A nanobody against a SpoIIAA-like protein

A tryptophan on a β-strand near the N-terminus marked the binding site on our target, a SpoIIAA-like protein from Geothermobacter hydrogeniphilus. All structures and binding outcomes here were computed, and none was measured.

The target sequence: MDLWFDEKNNIAYIVLTGTLNKDIVLEALESTINCDKYKNGMCRLWDLRNADFSELKSEDIMSIATKSCKLSSTVSEVNVAIVVKDDLDYGLSRMFQSYTNRTSQNMVFRTIEEAEQWLMEVG

The starting nanobody: QVQLQESGGGLVQAGGSLRLSCAASERISNNYAVGWFRQGPGKEREFAAAIMFLYDRTYYADSVKGRFTISRDNDKNTVYLQMNSLKPDDTAVYYCAAESLRYGTTSAIRSPSGYWGQGTQVTVSS

Backbone model:
Amino acid sequence: MDLWFDEKNNIAYIVLTGTLNKDIVLEALESTINCDKYKNGMCRLWDLRNADFSELKSEDIMSIATKSCKLSSTVSEVNVAIVVKDDLDYGLSRMFQSYTNRTSQNMVFRTIEEAEQWLMEVG
Amino acid sequence: QVQLQESGGGLVQAGGSLRLSCAASERISNNYAVGWFRQGPGKEREFAAAIMFLYDRTYYADSVKGRFTISRDNDKNTVYLQMNSLKPDDTAVYYCAAESLRYGTTSAIRSPSGYWGQGTQVTVSS
């Protein structure tokens, strides 16, 4: 996991590579929001273009959505961008999106540039 | 331990160009940024340009925007600073520095505490 913070644009960047499971995703979120560099109100960008979603099932996506909402309740709700490279990963990310959209938006993109533009317009 | 070595400095007439190189002793991880900093006579060291390896994102001081271009060659473990339209005020010792951004902020790009080179002198004559 790589984690870094753009203070000027108020974005936390989370980069995951390799095979994902529920615990890896939730641990990454927890590490992000508990990092001393994470300022409350920072939007989050998940760079998953080099991550492998093959072990994630629909039930895992629902569990991630539920537990991530609970974990992130300790900080302000913010817009979240998810960046993926292929159609399967896009579909699973859209499923996650559908389980979590209430007061903040989770959006799925194919490029870092599109995700950043969206976060800066709405954020 | 990464060691950085600058080269490409020298004497050039105003309006001329130079290309500086910052060679690393080993491959630098993609979670790093490499920046160029300069210290003119009697001045404090100041930020000039940087490249963040993850996404090849570039940063420039206002004083060099449009004249300097930073780039890298992954195969050679080298970061370049192309300096065009040089002015006497660009006269300085130029240092490169590498900073890990893992669990860090982008403000560290402009104020690194990581690895530094020894510097290369650039002198611009009128």
């Amino acid at each position: 996991m790589d984690l870094w913070f753009d203070e000027k644009n108020n974005i936390a960047y989370i980069v995951l590579t390799g095979t994902l499971n529920k615990d890896i995703v939730l641990e990454a979120l927890e590490s992000t929001i508990n990092c001393d560099k994470y300022k409350n109100g920072m939007c989050r960008l998940w760079d998953l273009r080099n991550a492998d979603f093959s072990e994630l099932k629909s039930e895992d996506i629902m569990s991630i959505a539920t537990k991530s909402c609970k974990l992130s309740s300790t900080v302000s709700e913010v817009n979240v961008a998810i960046v993926v490279k292929d159609d399967l990963d896009y579909g699973l990310s859209r499923m996650f999106q559908s389980y979590t959209n209430r007061t903040s938006q989770n959006m799925v993109f194919r490029t870092i540039e599109e995700a950043e533009q969206w976060l800066m317009e709405v954020g | 331990q990464v060691q950085l070595q600058e080269s490409g400095g020298g004497l050039v007439q105003a309006g001329g160009s130079l290309r500086l190189s910052c060679a690393a002793s080993e491959r630098i991880s993609n979670n790093y940024a490499v920046g160029w900093f300069r210290q003119g006579p009697g001045k404090e060291r100041e930020f000039a340009a940087a490249i963040m390896f993850l996404y090849d994102r570039t940063y420039y001081a206002d004083s060099v925007k449009g004249r300097f271009t930073i780039s890298r060659d992954n195969d050679k473990n080298t970061v370049y600073l192309q300096m065009n339209s040089l002015k006497p005020d660009d006269t300085a010792v130029y240092y490169c520095a590498a900073e890990s951004l893992r669990y860090g902020t982008t403000s560290a790009i402009r104020s690194p505490s990581g690895y530094w080179g020894q510097g290369t002198q650039v002198t611009v004559s009128s």

Numbering runs sequentially along each chain, without an antibody scheme. That tryptophan was the target's Trp4, and the binder's Met52, Leu54, Tyr55 and Thr106 gathered around it. CDR3 ran alongside the same strand, with backbone hydrogen bonds from Tyr103 to target Leu3 and from Gly104 and Thr106 to target Phe5. Acidic residues flanked the site: the binder's Arg102 paired with target Asp2, and Arg57 with target Glu116, while Tyr55 hydrogen-bonded to target Asp47. Each trial altered the parent sequence, meaning the best binder so far.

Trial 1. Leucine 101 to aspartate and serine 107 to lysine, both in CDR3, were predicted to be very harmful. Leu101 had only grazed target Leu3 and Trp4, while Ser107 had hydrogen-bonded to target Glu7. The variant had no reliable pose. Lysine might seem a natural partner for glutamate, but any benefit may have been outweighed by putting a charge beside hydrophobic residues.

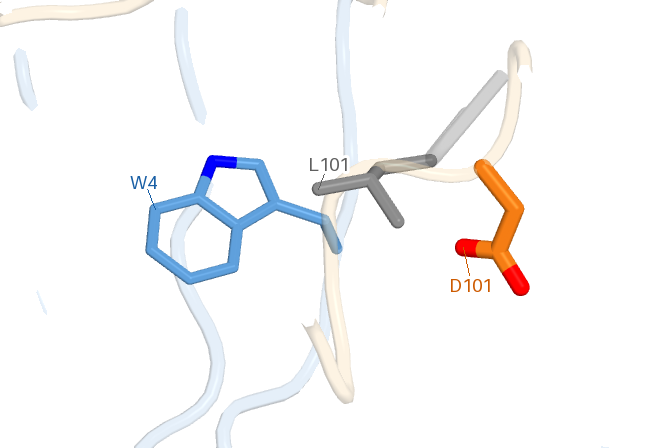
Leucine 101 to aspartate near target Trp4, laid onto the parent's pose, with the old side chain gray, the new one orange and target residues blue. In every panel, a dashed line is a polar contact in that particular model; only those that persist from model to model count as bonds in the text.

Trial 2. With threonine 105 to serine and threonine 106 to serine, predicted affinity fell. Each of these CDR3 replacements removed a methyl group. Position 105 still touched target Glu7 but lost Lys37. Position 106 kept its backbone bond to target Phe5 and added a bond to the Glu7 backbone, yet left Trp4, as did the binder's Tyr55. Thinner packing probably explained the loss.

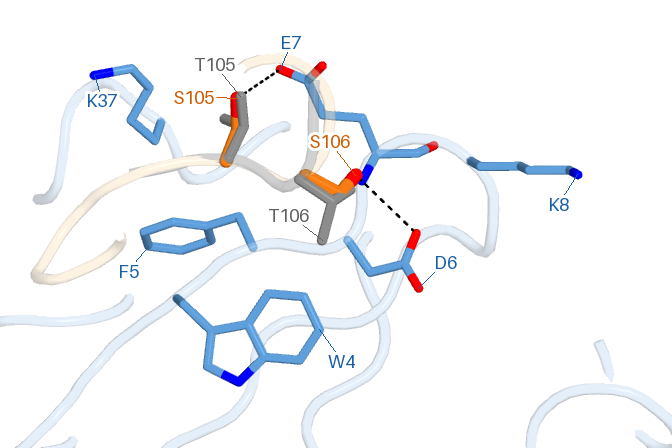
Threonines 105 and 106 to serine, beside target Trp4, Phe5, Asp6, Glu7 and Lys37.

Trial 3. Aspartate 56 to glycine in CDR2, with leucine 101 to proline, sent predicted affinity sharply down. Asp56 had made no steady target contact and Leu101 very little, yet the variant could not be placed with confidence. Glycine loosens a backbone and proline constrains it, so either could have disturbed the shape of a loop.

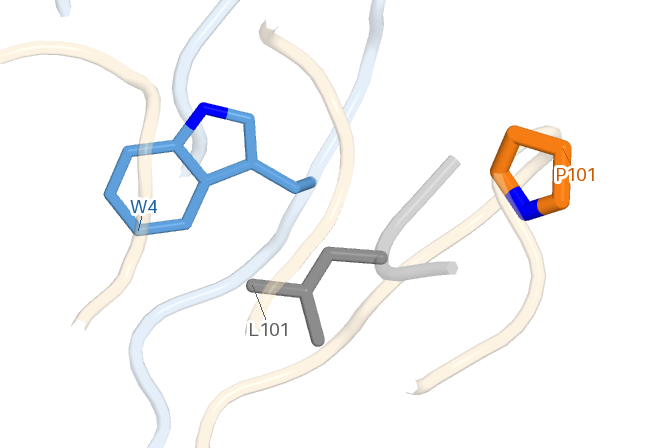
Leucine 101 to proline, laid onto the parent's pose near target Trp4.

Trial 4. Methionine 52 to arginine and leucine 54 to isoleucine were together predicted to be harmful. Both CDR2 positions still lay against target Trp4, and Ile54 also reached Asp2, but the binder's Thr106 lost touch with the tryptophan. Arg52 formed no salt bridge, so its charge may have been poorly compensated beside the ring.

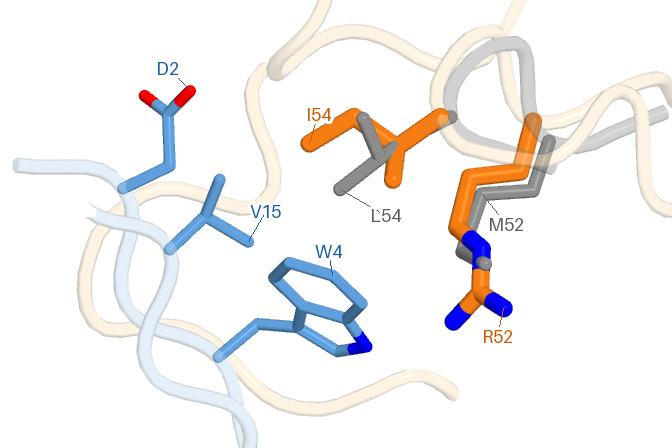
Methionine 52 to arginine and leucine 54 to isoleucine, with target Asp2, Trp4 and Val15.

Trial 5. Asparagine 31 to leucine in CDR1, with glycine 104 to arginine, produced a large fall in predicted affinity. Asn31 had sat at the fringe of target Asp2, and Gly104 had bonded to target Phe5 through its backbone. No dependable pose emerged. Leucine offers nothing to a carboxylate, but the two replacements could not be judged separately.

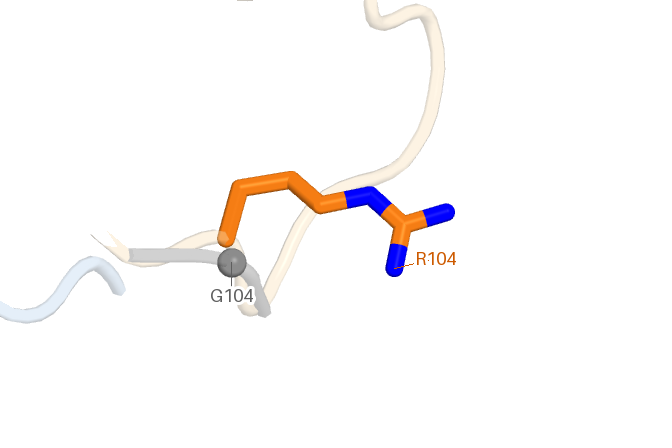
Glycine 104 to arginine, with no target residue close enough to be drawn.

Trial 6. Predicted affinity fell with leucine 54 to isoleucine and tyrosine 103 to valine. Ile54 stayed on target Trp4 and added Val15. Val103 preserved the backbone bond to target Leu3 but lost the packing that the tyrosine had supplied there, and the binder's Arg102 lost its salt bridge to target Asp2. Valine suits a strand, but it was probably too short to cover this patch.

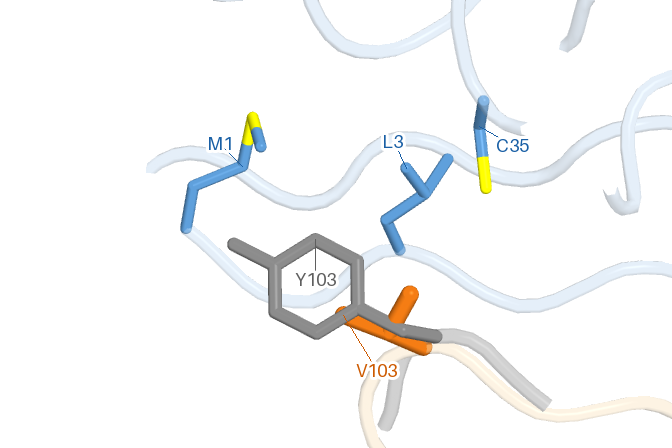
Tyrosine 103 to valine, near target Met1, Leu3 and Cys35.

Trial 7. Asparagine 31 to phenylalanine and threonine 106 to asparagine were predicted to do great harm. Thr106 had rested against target Trp4 and Asp6 while bonding to Phe5, and the variant's position was left uncertain. A bulky ring near target Asp2, or the loss of threonine's strand-favoring branch, could have been responsible.

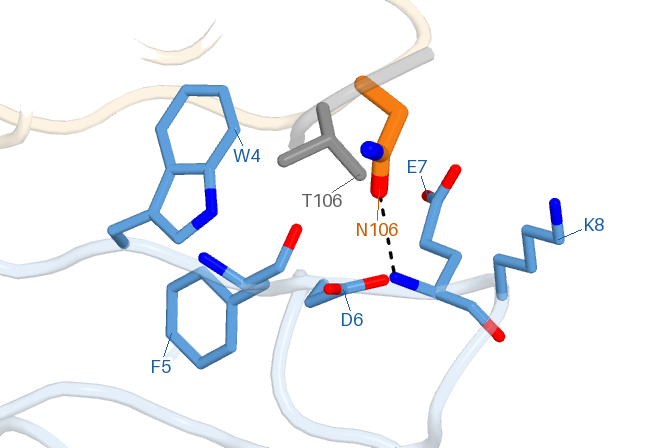
Threonine 106 to asparagine, beside the target stretch from Trp4 to Lys8.

Trial 8. For leucine 101 to isoleucine and arginine 102 to tyrosine, the predicted loss of affinity was steep. Arg102 had formed a salt bridge with target Asp2 and a hydrogen bond to the Met1 backbone. With no trustworthy pose, we could only suspect that an aromatic ring fitted this polar spot badly, or that branching at 101 strained the loop.

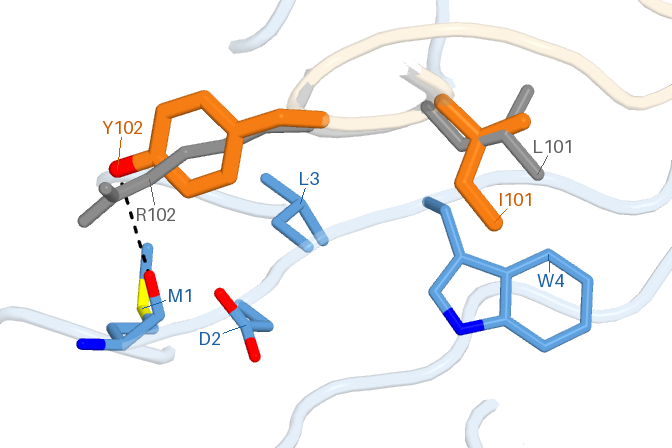
Leucine 101 to isoleucine and arginine 102 to tyrosine, with target Met1, Asp2, Leu3 and Trp4.

Trial 9. Arginine 57 to lysine and threonine 105 to arginine were predicted to be severely harmful. Arg57 had paired with target Glu116, and Thr105 had lain against target Glu7 and Lys37. The variant found no convincing pose. Lysine keeps the charge but lacks arginine's broad hydrogen-bonding head, and Arg105 may have brought positive charge too near the target's lysine.

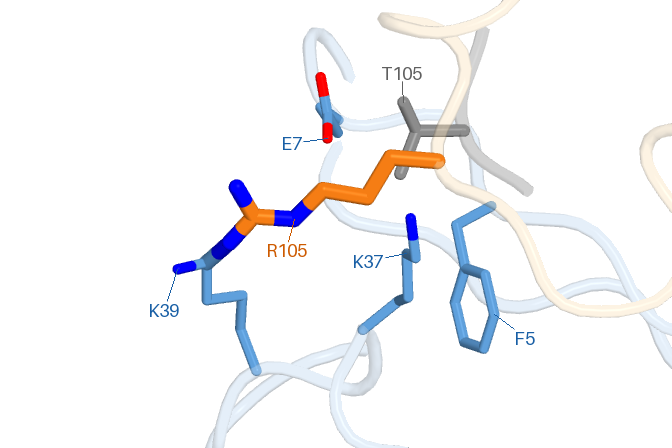
Threonine 105 to arginine, near target Phe5, Glu7, Lys37 and Lys39.

Trial 10. After asparagine 31 to lysine and glycine 104 to isoleucine, predicted affinity fell. Lys31 touched target Asp2 without forming a salt bridge, and Ile104 retained the backbone bond to Phe5. The binder's Thr106 and Ser107 gained backbone bonds to target Glu7, and Leu54 reached Val15, but Thr106 came away from target Trp4 and Asp6. There was evidently room for a side chain at 104, although the loop's rearrangement may have been costly.

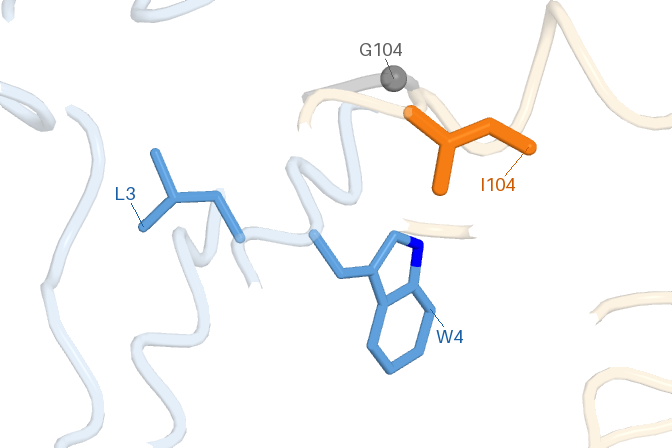
Glycine 104 to isoleucine, beside target Leu3 and Trp4.

Trial 11. Leucine 54 to phenylalanine with arginine 57 to methionine was predicted to be harmful. Phe54 spread across target Asp2, Trp4 and Val15, while Met57 settled against Trp4 and Tyr13, giving up the salt bridge to Glu116. The extra hydrophobic contact apparently did not repay the lost charge pair.

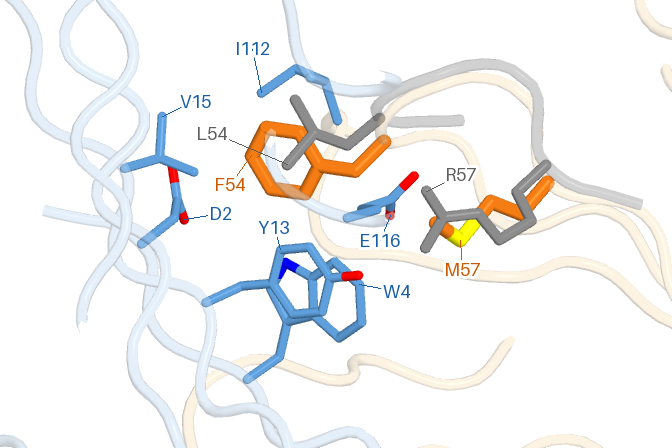
Leucine 54 to phenylalanine and arginine 57 to methionine, with target Asp2, Trp4, Tyr13, Val15 and Glu116.

Trial 12. Leucine 101 to phenylalanine and threonine 106 to asparagine lowered predicted affinity. Phe101 now leaned on target Trp4, and Asn106 left that ring while adding hydrogen bonds to Asp6 and the Glu7 backbone. However, the binder's Tyr55 also left Trp4, and the backbone bond to target Leu3 shifted from Tyr103 to Arg102. The new contacts seemed to come at the expense of the original strand pairing.

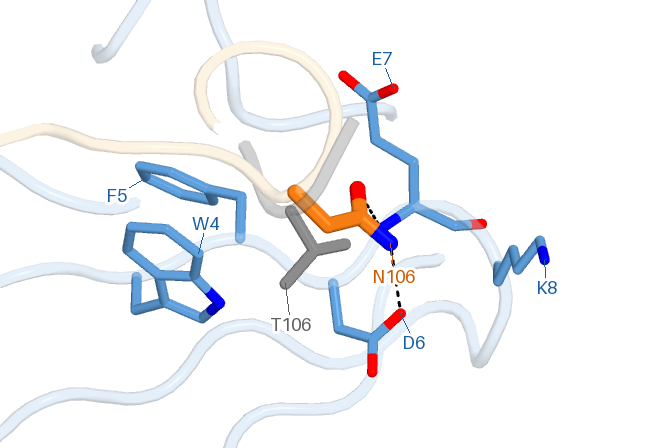
Threonine 106 to asparagine, with target Trp4, Phe5, Asp6, Glu7 and Lys8.

Trial 13. Predicted affinity dropped a long way with leucine 101 to methionine and threonine 105 to isoleucine. No credible pose remained. Isoleucine removed a hydroxyl between target Glu7 and Lys37, a charged setting likely to favor a polar group. Leu101's light contacts explained little, though it may have been supporting CDR3 itself.

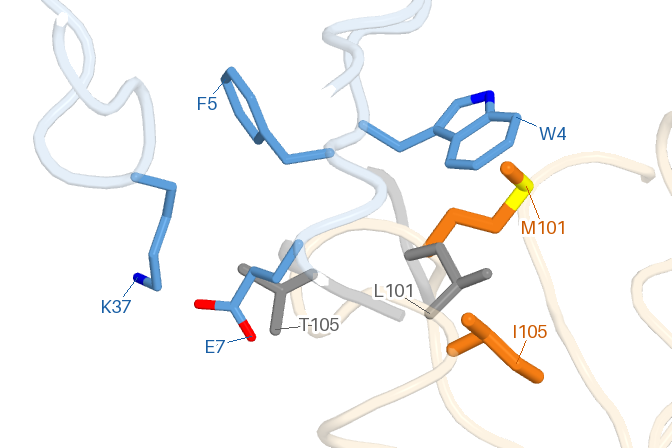
Leucine 101 to methionine and threonine 105 to isoleucine, laid onto the parent's pose near target Trp4, Phe5, Glu7 and Lys37.

Trial 14. Arginine 57 to leucine and threonine 105 to asparagine were predicted to be strongly harmful. The variant had no well-defined placement. Asparagine kept position 105 polar beside target Glu7, whereas leucine could not pair with target Glu116. That made the missing arginine a plausible, though unproven, cause.

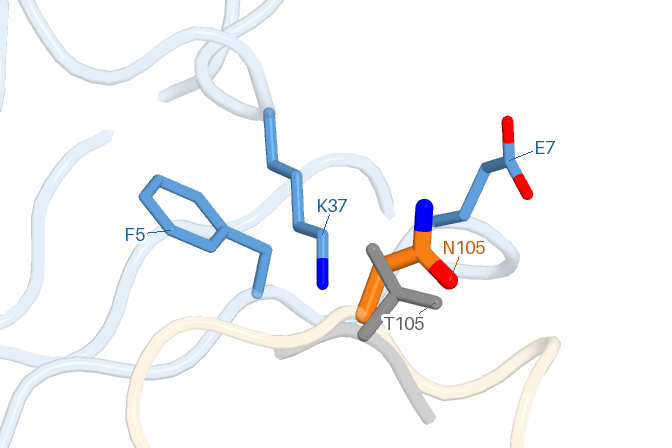
Threonine 105 to asparagine, near target Phe5, Glu7 and Lys37.

Trial 15. With leucine 54 to histidine and threonine 105 to asparagine, predicted affinity rose. His54 kept the packing against target Trp4 and added a hydrogen bond to Asp2, a combination suited to a polar ring. Asn105 hydrogen-bonded to target Glu7, while the binder's Ser107 lost its bond there and Thr106 left target Trp4. Since Asn105 had also appeared in trial 14, its outcome depended on the accompanying residues. Both replacements entered the parent sequence.

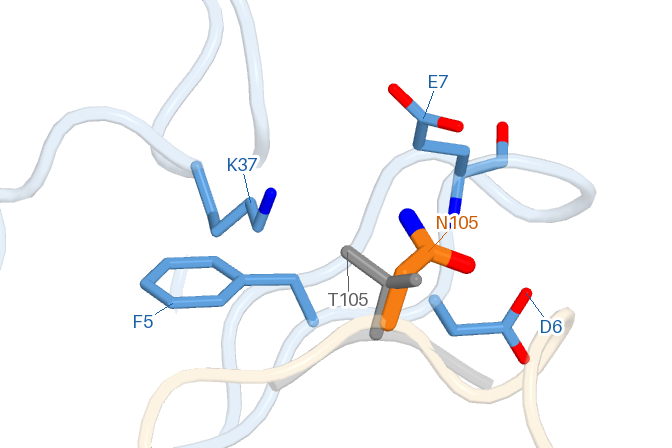
Threonine 105 to asparagine, with target Phe5, Asp6, Glu7 and Lys37.

Trial 16. Asparagine 31 to serine and arginine 102 to asparagine were predicted to be helpful. In the new parent sequence, Asn31 had been hydrogen-bonded to target Asp2, while Arg102 merely brushed Met1 and Leu3. Ser31 largely withdrew from Asp2, and Asn102 bonded to the target's Leu3 backbone. Exchanging a long, underused side chain for a short one that gripped the strand may have supplied the gain. Both replacements were kept.

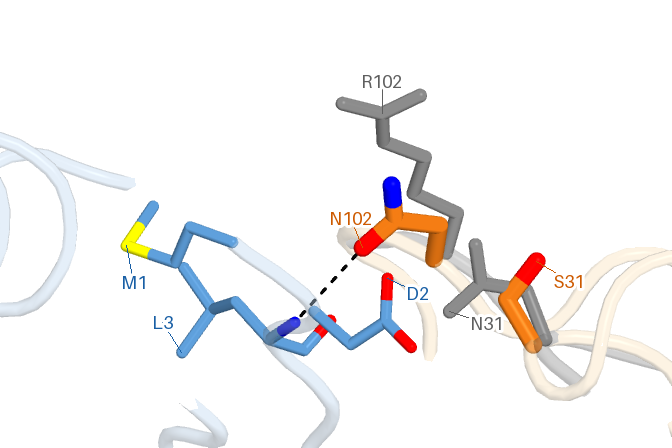
Asparagine 31 to serine and arginine 102 to asparagine, beside target Met1, Asp2 and Leu3.

Trial 17. Leucine 101 to alanine with threonine 106 to aspartate brought a large fall in predicted affinity. Ala101, like leucine, scarcely met the target. Asp106 kept the bond to target Phe5 and added bonds to the Glu7 and Lys8 backbone, but its charge sat close to Asp6 and Glu7. The binder's Arg57 and Tyr59 gained polar contacts with target Asp6, yet repulsion, perhaps with weakened loop support at 101, apparently prevailed.

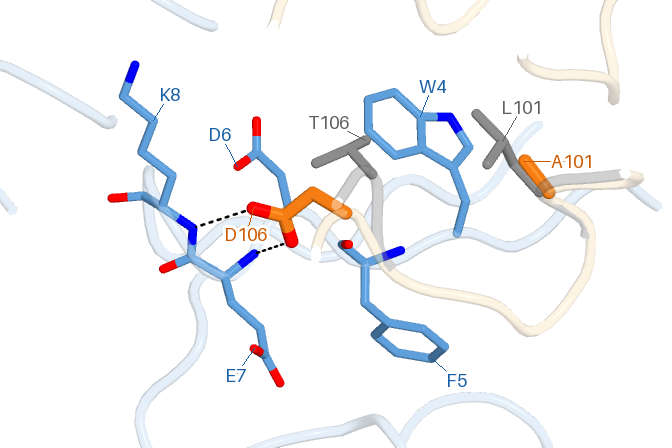
Threonine 106 to aspartate, among target Trp4, Phe5, Asp6, Glu7 and Lys8.

Trial 18. Glycine 104 to arginine and threonine 106 to valine raised predicted affinity. Both positions kept their backbone bonds to target Phe5, and Val106 lay against Asp6 as threonine had, so the contacts did not explain the gain. Valine's preference for strands, or arginine's charge near an acidic surface, may have contributed. Arg104 had also been part of trial 5, so context evidently mattered. Both replacements were carried forward.

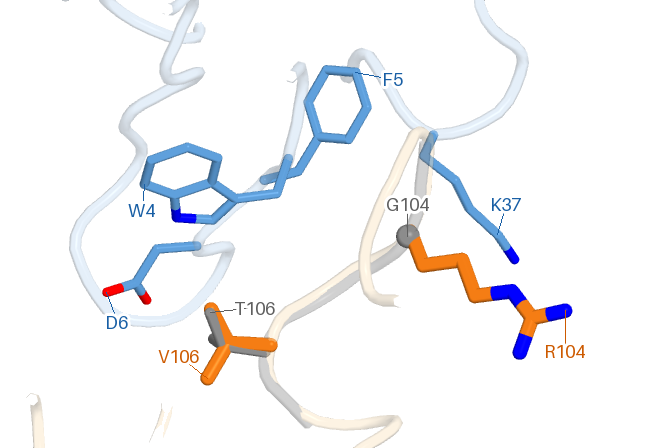
Glycine 104 to arginine and threonine 106 to valine, with target Trp4, Phe5, Asp6 and Lys37.

The best design came from trial 18 and carried Ser31, His54, Asn102, Arg104, Asn105 and Val106. Its modelled interface was confident, and its predicted affinity was far above that of the starting nanobody.

The final sequence: QVQLQESGGGLVQAGGSLRLSCAASERISNSYAVGWFRQGPGKEREFAAAIMFHYDRTYYADSVKGRFTISRDNDKNTVYLQMNSLKPDDTAVYYCAAESLNYRNVSAIRSPSGYWGQGTQVTVSS

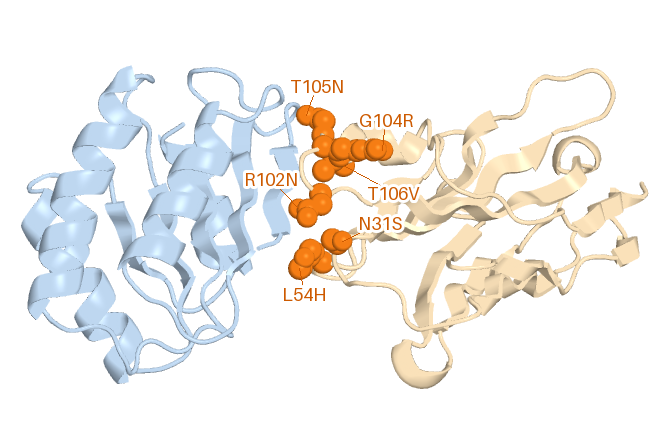
The whole final complex, with the target pale blue, the binder pale orange and the side chains that differ from the start as orange spheres.

So what did this target want? The predictions favored a CDR3 paired with its first strand, through backbone bonds from binder positions 103, 104 and 106 to target Leu3 and Phe5. Along that strand they favored asparagine at 102 and 105 for further hydrogen bonds, tyrosine at 103 to cover target Met1, Leu3 and Cys35, and a small, branched, uncharged residue at 106, with arginine accommodated at 104. In CDR2, they favored Met52 on target Trp4, a polar ring at 54 bridging Trp4 and Asp2, and Arg57 facing target Glu116. Tyr55, never replaced, joined target Trp4, Tyr13, Asp47 and Ile112.

The predictions disfavored negative charge at 106, large side chains at 31, and giving up Arg57 or Leu101, despite the leucine's slight contact. Because replacements always came in pairs, each preference remained an inference. Added contact alone was a poor guide, and the favored designs kept both the strand pairing and the salt bridge to target Glu116.